The target is a thymidine kinase from a viral metagenome.

Target sequence: MSDTRISLILGCMYSGKSTELVRQVSRYKAIGIQTIIINSERDTRTGLSVSTHSGKTVGAIKLTQLMHFAKMDIFFDYSVIAIDEGHFFNDLLEFIKYAEPYNKIIIISGLDGDYKREPIGDILKVIPFCDDVVKLKALDMVDKDGSEAIFSKRIVESDEQFLVGAQESYIAVSRKNYIN

Starting binder sequence: MSERDRDDDAIWERLNEEIAELARVIIDGLRAGGSDEDADRREDGISLLALLLDLRARYRQEQQ

All structures and binding changes described here are computational predictions, not laboratory measurements.

## Round 1: D44N, L51K, L52M

The parent, meaning the best binder so far, receives three substitutions in helix 2. Its D44 lies against the target's L63, T64 and H68, hydrogen-bonding to T64, H68 and the backbone of T64 and Q65. L51 touches the target's I61 and I74, and L52 its M72 and I74.

Here is the call for this trio: predicted binding is sharply down. The variant cannot be placed reliably on the target. Altered hydrogen bonding at 44 and a charged lysine among hydrophobic side chains are both plausible causes.

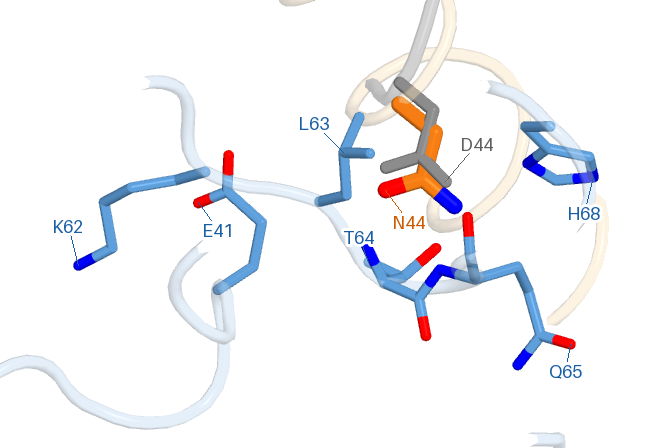
D44N, overlaid on the parent's pose near the target's T64, Q65 and H68, with the old side chain gray, the new one orange and target residues blue. Each close-up shows one of several predicted models, with close polar atoms joined by dashes; the description keeps to bonds found in a majority of the models.

## Round 2: A39R, L55T

In helix 2, A39 has no lasting target contact, while L55 rests on the target's I74.

As far as binding goes, the pair is predicted to be beneficial, and this variant becomes the parent. R39 makes no steady contact, and the smaller, more polar T55 still meets I74, so the contacts do not explain the gain.

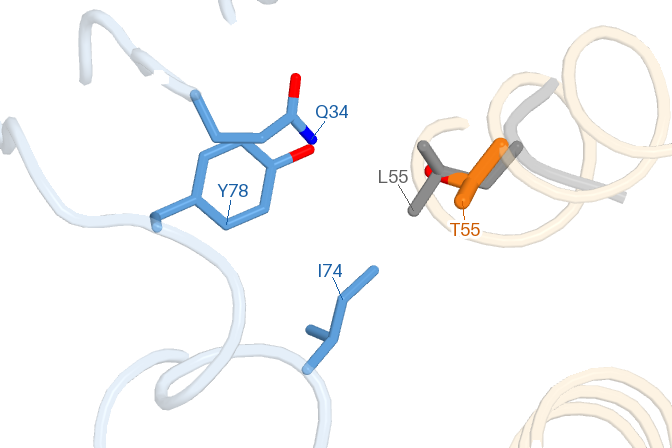
L55T beside the target's Q34, I74 and Y78.

## Round 3: D44S, R58H

D44 holds its hydrogen bonds around the target's T64, while R58, farther along helix 2, grazes the target's Q34, K56 and Y78.

Under these substitutions, predicted affinity goes down steeply, and no dependable pose emerges. Serine is shorter than aspartate and uncharged, so a weakened network at 44 is the likelier cause, though R58H may contribute.

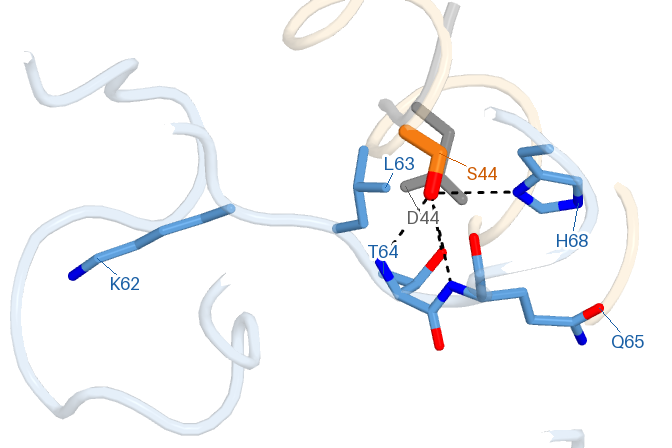
D44S with the target's L63, T64, Q65 and H68.

## Round 4: I11R, L22M

In helix 1, I11 has no steady partner, and L22 only brushes the target's M72.

Here is the call for I11R with L22M: computed binding is up, and both are carried forward. M22 now settles against M72, while R11 lightly touches the target's D77. Methionine's longer, flexible chain may improve the packing, and arginine suits an acidic neighbor, but their effects cannot be separated.

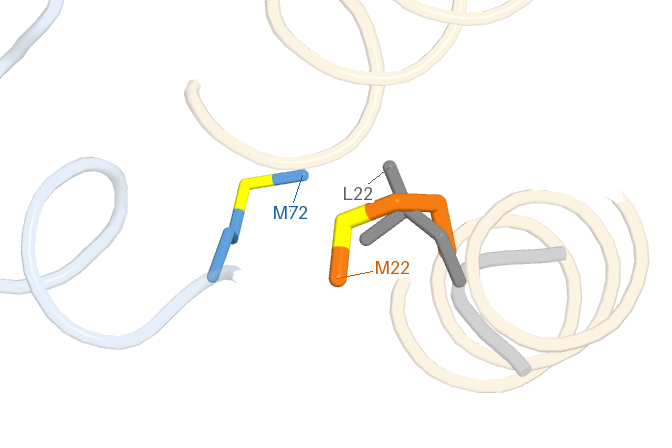
L22M next to the target's M72.

## Round 5: E18Y, R41T, R58V

E18, in helix 1, lies along the target's M72 and D73 and hydrogen-bonds to the backbone of D73 and I74, despite sharing D73's negative charge. R41 leans on the target's H68, and R58 has no steady contact in this parent.

For binding, the set is predicted to be strongly detrimental. Y18 touches D73 and I74 but loses the hydrogen bonds, while T41 and V58 only skim the target's H68 and G55, respectively. Tyrosine probably cannot replace a carboxylate that accepts hydrogen bonds from the backbone.

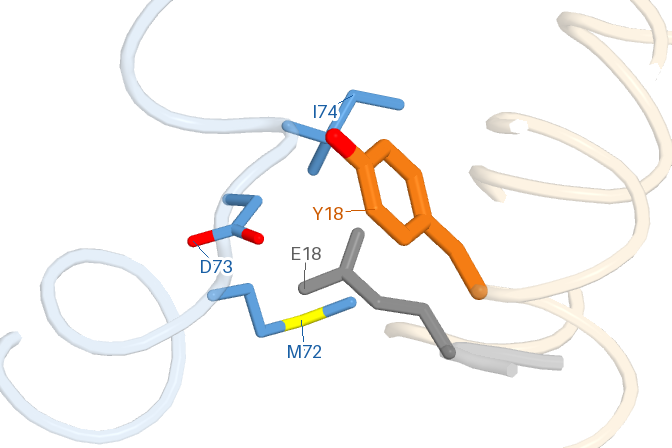
E18Y with the target's M72, D73 and I74.

## Round 6: E18A, R41K, S47D

E18 and R41 start with the same contacts. S47, in helix 2, hydrogen-bonds to the backbone of the target's K62.

With these three, modelled affinity drops a long way. A18 has no steady contact, K41 hardly reaches H68, and the binder's T55 loses the target's I74. D47 keeps the backbone bond but brings negative charge near the target's E41. Lost contacts and repulsion may both matter.

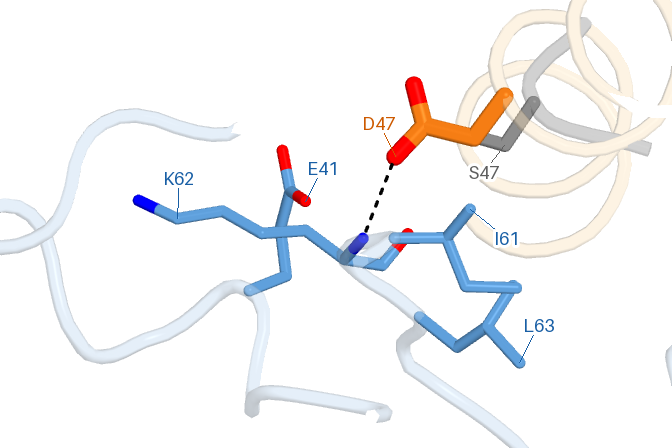
S47D near the target's E41, I61, K62 and L63.

## Round 7: R11H, E18N

R11 makes glancing contact with the target's D77, and E18 bonds to the backbone of its D73 and I74.

The call for this pair: predicted binding is down. H11 touches D77 just as lightly, whereas N18 keeps only a faint contact with D73. Asparagine removes the like-charge pairing but is probably too short to make glutamate's hydrogen bonds.

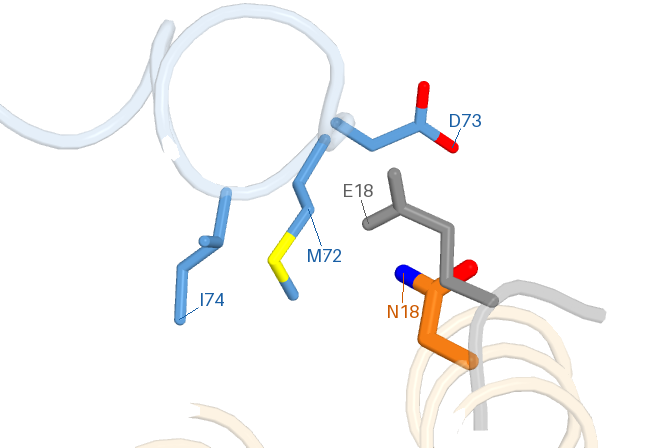
E18N with the target's M72, D73 and I74.

## Round 8: D40N, D44S

D40 rests against the target's T64, one helical turn from D44 and its network with T64, Q65 and H68.

As far as binding goes, the pair is expected to be highly detrimental. N40 adds a backbone hydrogen bond with T64. S44 still bonds to T64 and H68, but loses the Q65 bond and the packing against the target's L63 and T64. With round 3, this suggests that serine does only part of aspartate's job.

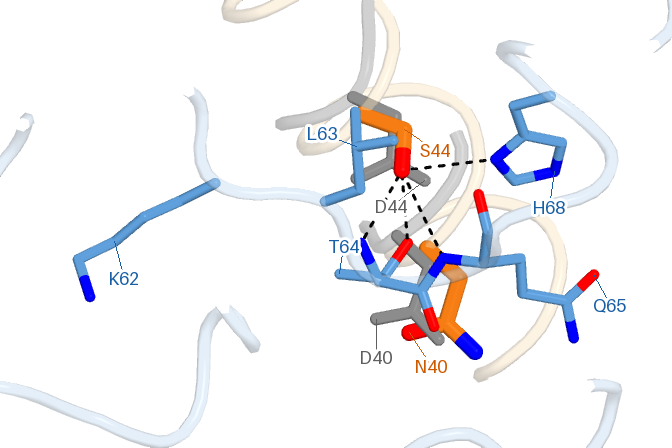
D44S and D40N beside the target's T64, Q65 and H68.

## Round 9: R11H, L48R, L51K

R11 sits at the fringe, by the target's D77. In helix 2, L48 nestles among the target's L63, H68, F69 and M72, and L51 now meets its I36, I61, F69 and I74.

Under these substitutions, predicted affinity falls heavily, and the binder finds no convincing placement. The likely reason is the cost of burying two positive charges in a largely hydrophobic patch.

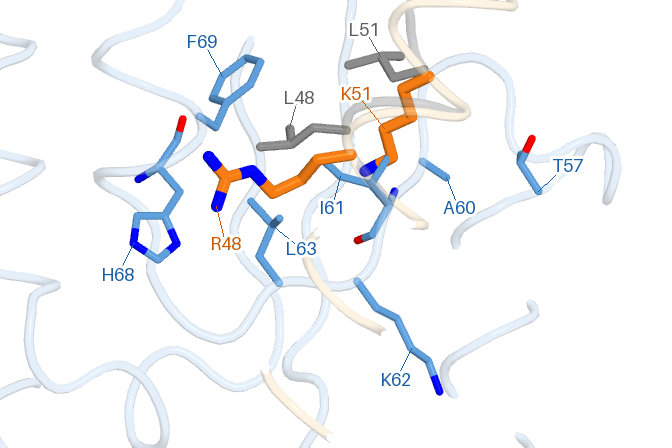
L48R and L51K, overlaid on the parent's pose near the target's I61, L63, H68 and F69.

## Round 10: R14M, D40Y, L48H

R14, in helix 1, just reaches the target's D73. D40 touches its T64, and L48 occupies the patch around its L63 and F69.

Here the call is that computed binding is far down, with no trustworthy pose. Histidine's polar, flat ring may fit poorly where leucine sat, although the bulky Y40 or the loss of R14's charge could also be responsible.

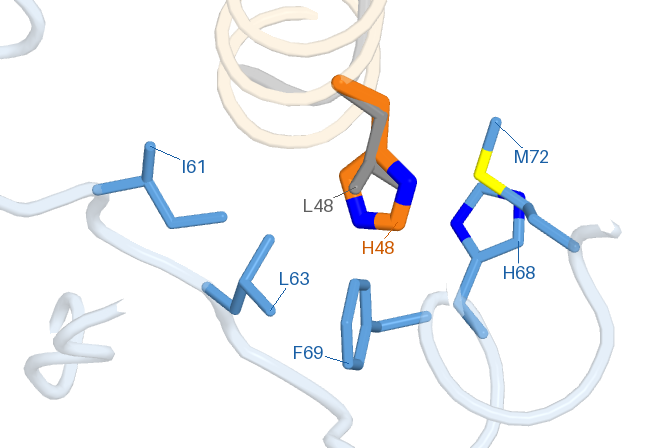
L48H among the target's L63, H68, F69 and M72.

## Round 11: R11N, R14Q, L48I

R11 and R14 lightly touch the target's D77 and D73, respectively, while L48 lies in the hydrophobic patch.

For binding, this combination is predicted to be detrimental. N11 has no steady contact, and Q14 rests on D73. I48 keeps all of leucine's partners, but the binder's L52 loses the target's M72. Isoleucine's different branching may disturb nearby packing, and removing two arginines near acidic residues may also cost something.

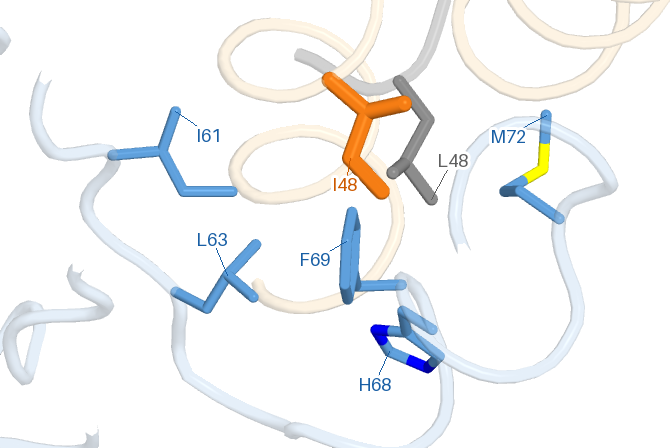
L48I among the target's L63, H68, F69 and M72.

## Round 12: R41Y, D44T, L48V

R41, D44 and L48 run along one face of helix 2, all touching the target's H68.

With this trio, expected affinity goes down sharply, and the pose becomes uncertain. Threonine lacks aspartate's carboxylate, and valine is shorter than leucine. Both branch close to the backbone, which helices tend to disfavor, so fit and helix stability may suffer together.

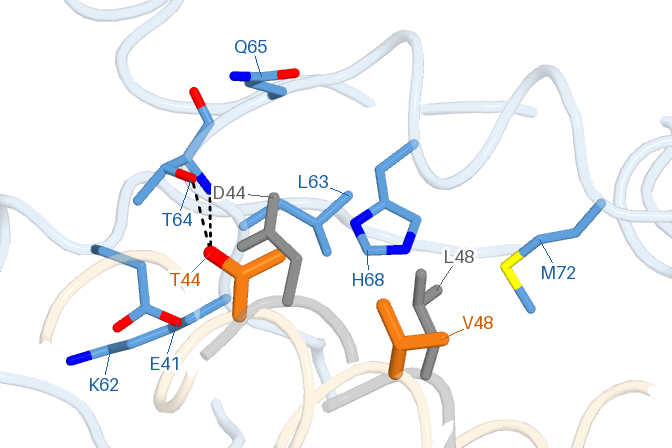
D44T and L48V near the target's L63, T64, H68 and M72.

## Round 13: D8L, E18T, E43I

D8, in helix 1, has no steady contact. E18 bonds to the target's backbone at D73 and I74, and E43, in helix 2, sits near the target's similarly charged E41.

The call for these three: modelled binding is down. L8 stays out of contact, I43 lies against the target's E41 and T64, and T18 merely brushes its M72. Losing E18's hydrogen bonds probably outweighs any relief from repulsion at 43.

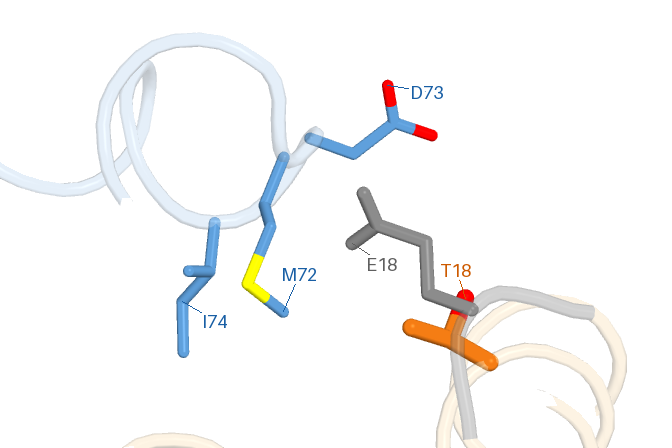
E18T with the target's M72, D73 and I74.

## Round 14: A23R, R42V, S47T

Neither A23 in helix 1 nor R42 in helix 2 has a steady contact. S47 hydrogen-bonds to the backbone of the target's K62.

As far as binding goes, the set is predicted to be beneficial, and it becomes the parent. R23 and V42 remain out of contact. T47 trades the hydrogen bond for packing against the target's I61 and L63, while the binder's L51 loses I61. Threonine's extra methyl group plausibly suits this hydrophobic strand, though its effect is not isolated.

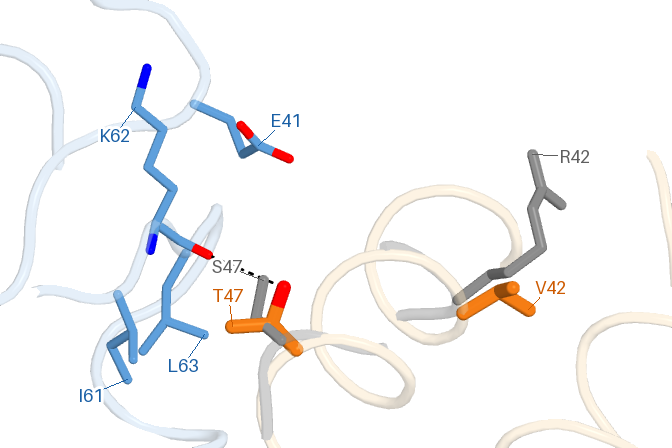
S47T and R42V, shown with the target's E41, I61, K62 and L63.

## Round 15: D7R, L30E

Neither D7 nor L30, both in helix 1, makes lasting contact with the target.

Under this pair, predicted affinity holds steady, and the parent stays. R7 and E30 also lack steady contacts, which probably explains why the charge changes are tolerated.

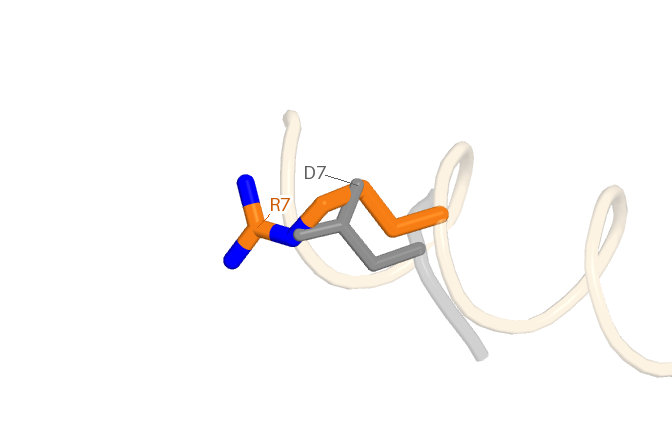
D7R, with no target residue close enough to be drawn.

## Round 16: D9R, R58E

D9, in helix 1, has no steady contact, and R58 grazes the target's Q34.

Here is the call for these charge reversals: computed binding is flat, so the parent is kept. R9 finds no partner, and E58 only skims the target's V58. Both positions seem too peripheral for charge to matter much.

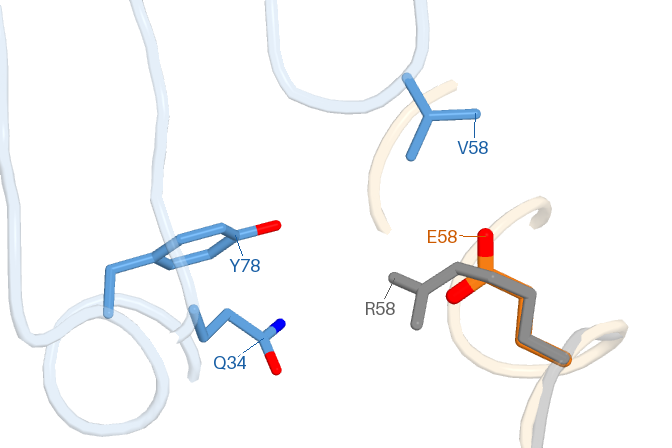
R58E near the target's Q34, V58 and Y78.

## What the target wants

The best design comes from round 14 and carries I11R, L22M, A23R, A39R, R42V, S47T and L55T. It has a confidently modelled interface and is predicted to bind far better than the starting binder.

Final binder sequence: MSERDRDDDARWERLNEEIAEMRRVIIDGLRAGGSDEDRDRVEDGITLLALLLDTRARYRQEQQ

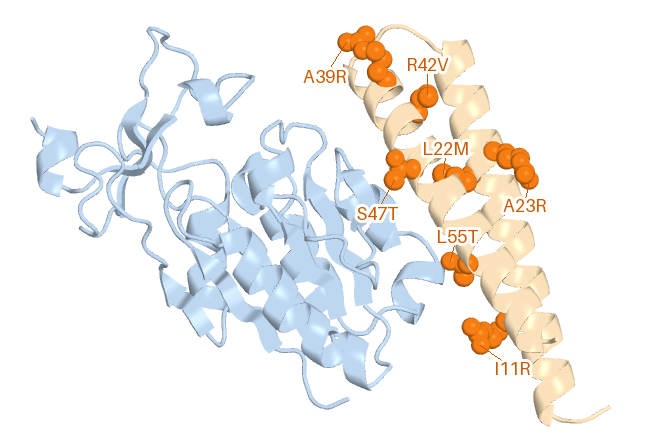
The final complex, with the target pale blue, the binder pale orange and side chains that differ from the start as orange spheres.

The predictions favor two carboxylate anchors on the binder: D44, bonding to the target's T64, Q65 and H68, and E18, reaching the backbone of its D73 and I74. Every variant that replaces either fares worse, though always alongside other substitutions.

Between these anchors, the predictions favor hydrophobic side chains. Leucines at binder positions 48, 51 and 52 cover the target's L63, F69, M72 and I74. At the edges, the best design uses M22 against the target's M72, T47 against its I61 and L63, D40 against its T64 and R41 against its H68.

The predictions argue against charged or polar residues at binder positions 48 and 51, and against even isoleucine or valine at 48. They also discourage giving up E18 merely to remove a like-charge pairing. Peripheral binder positions such as 7, 9, 30 and 58 appear much freer to vary.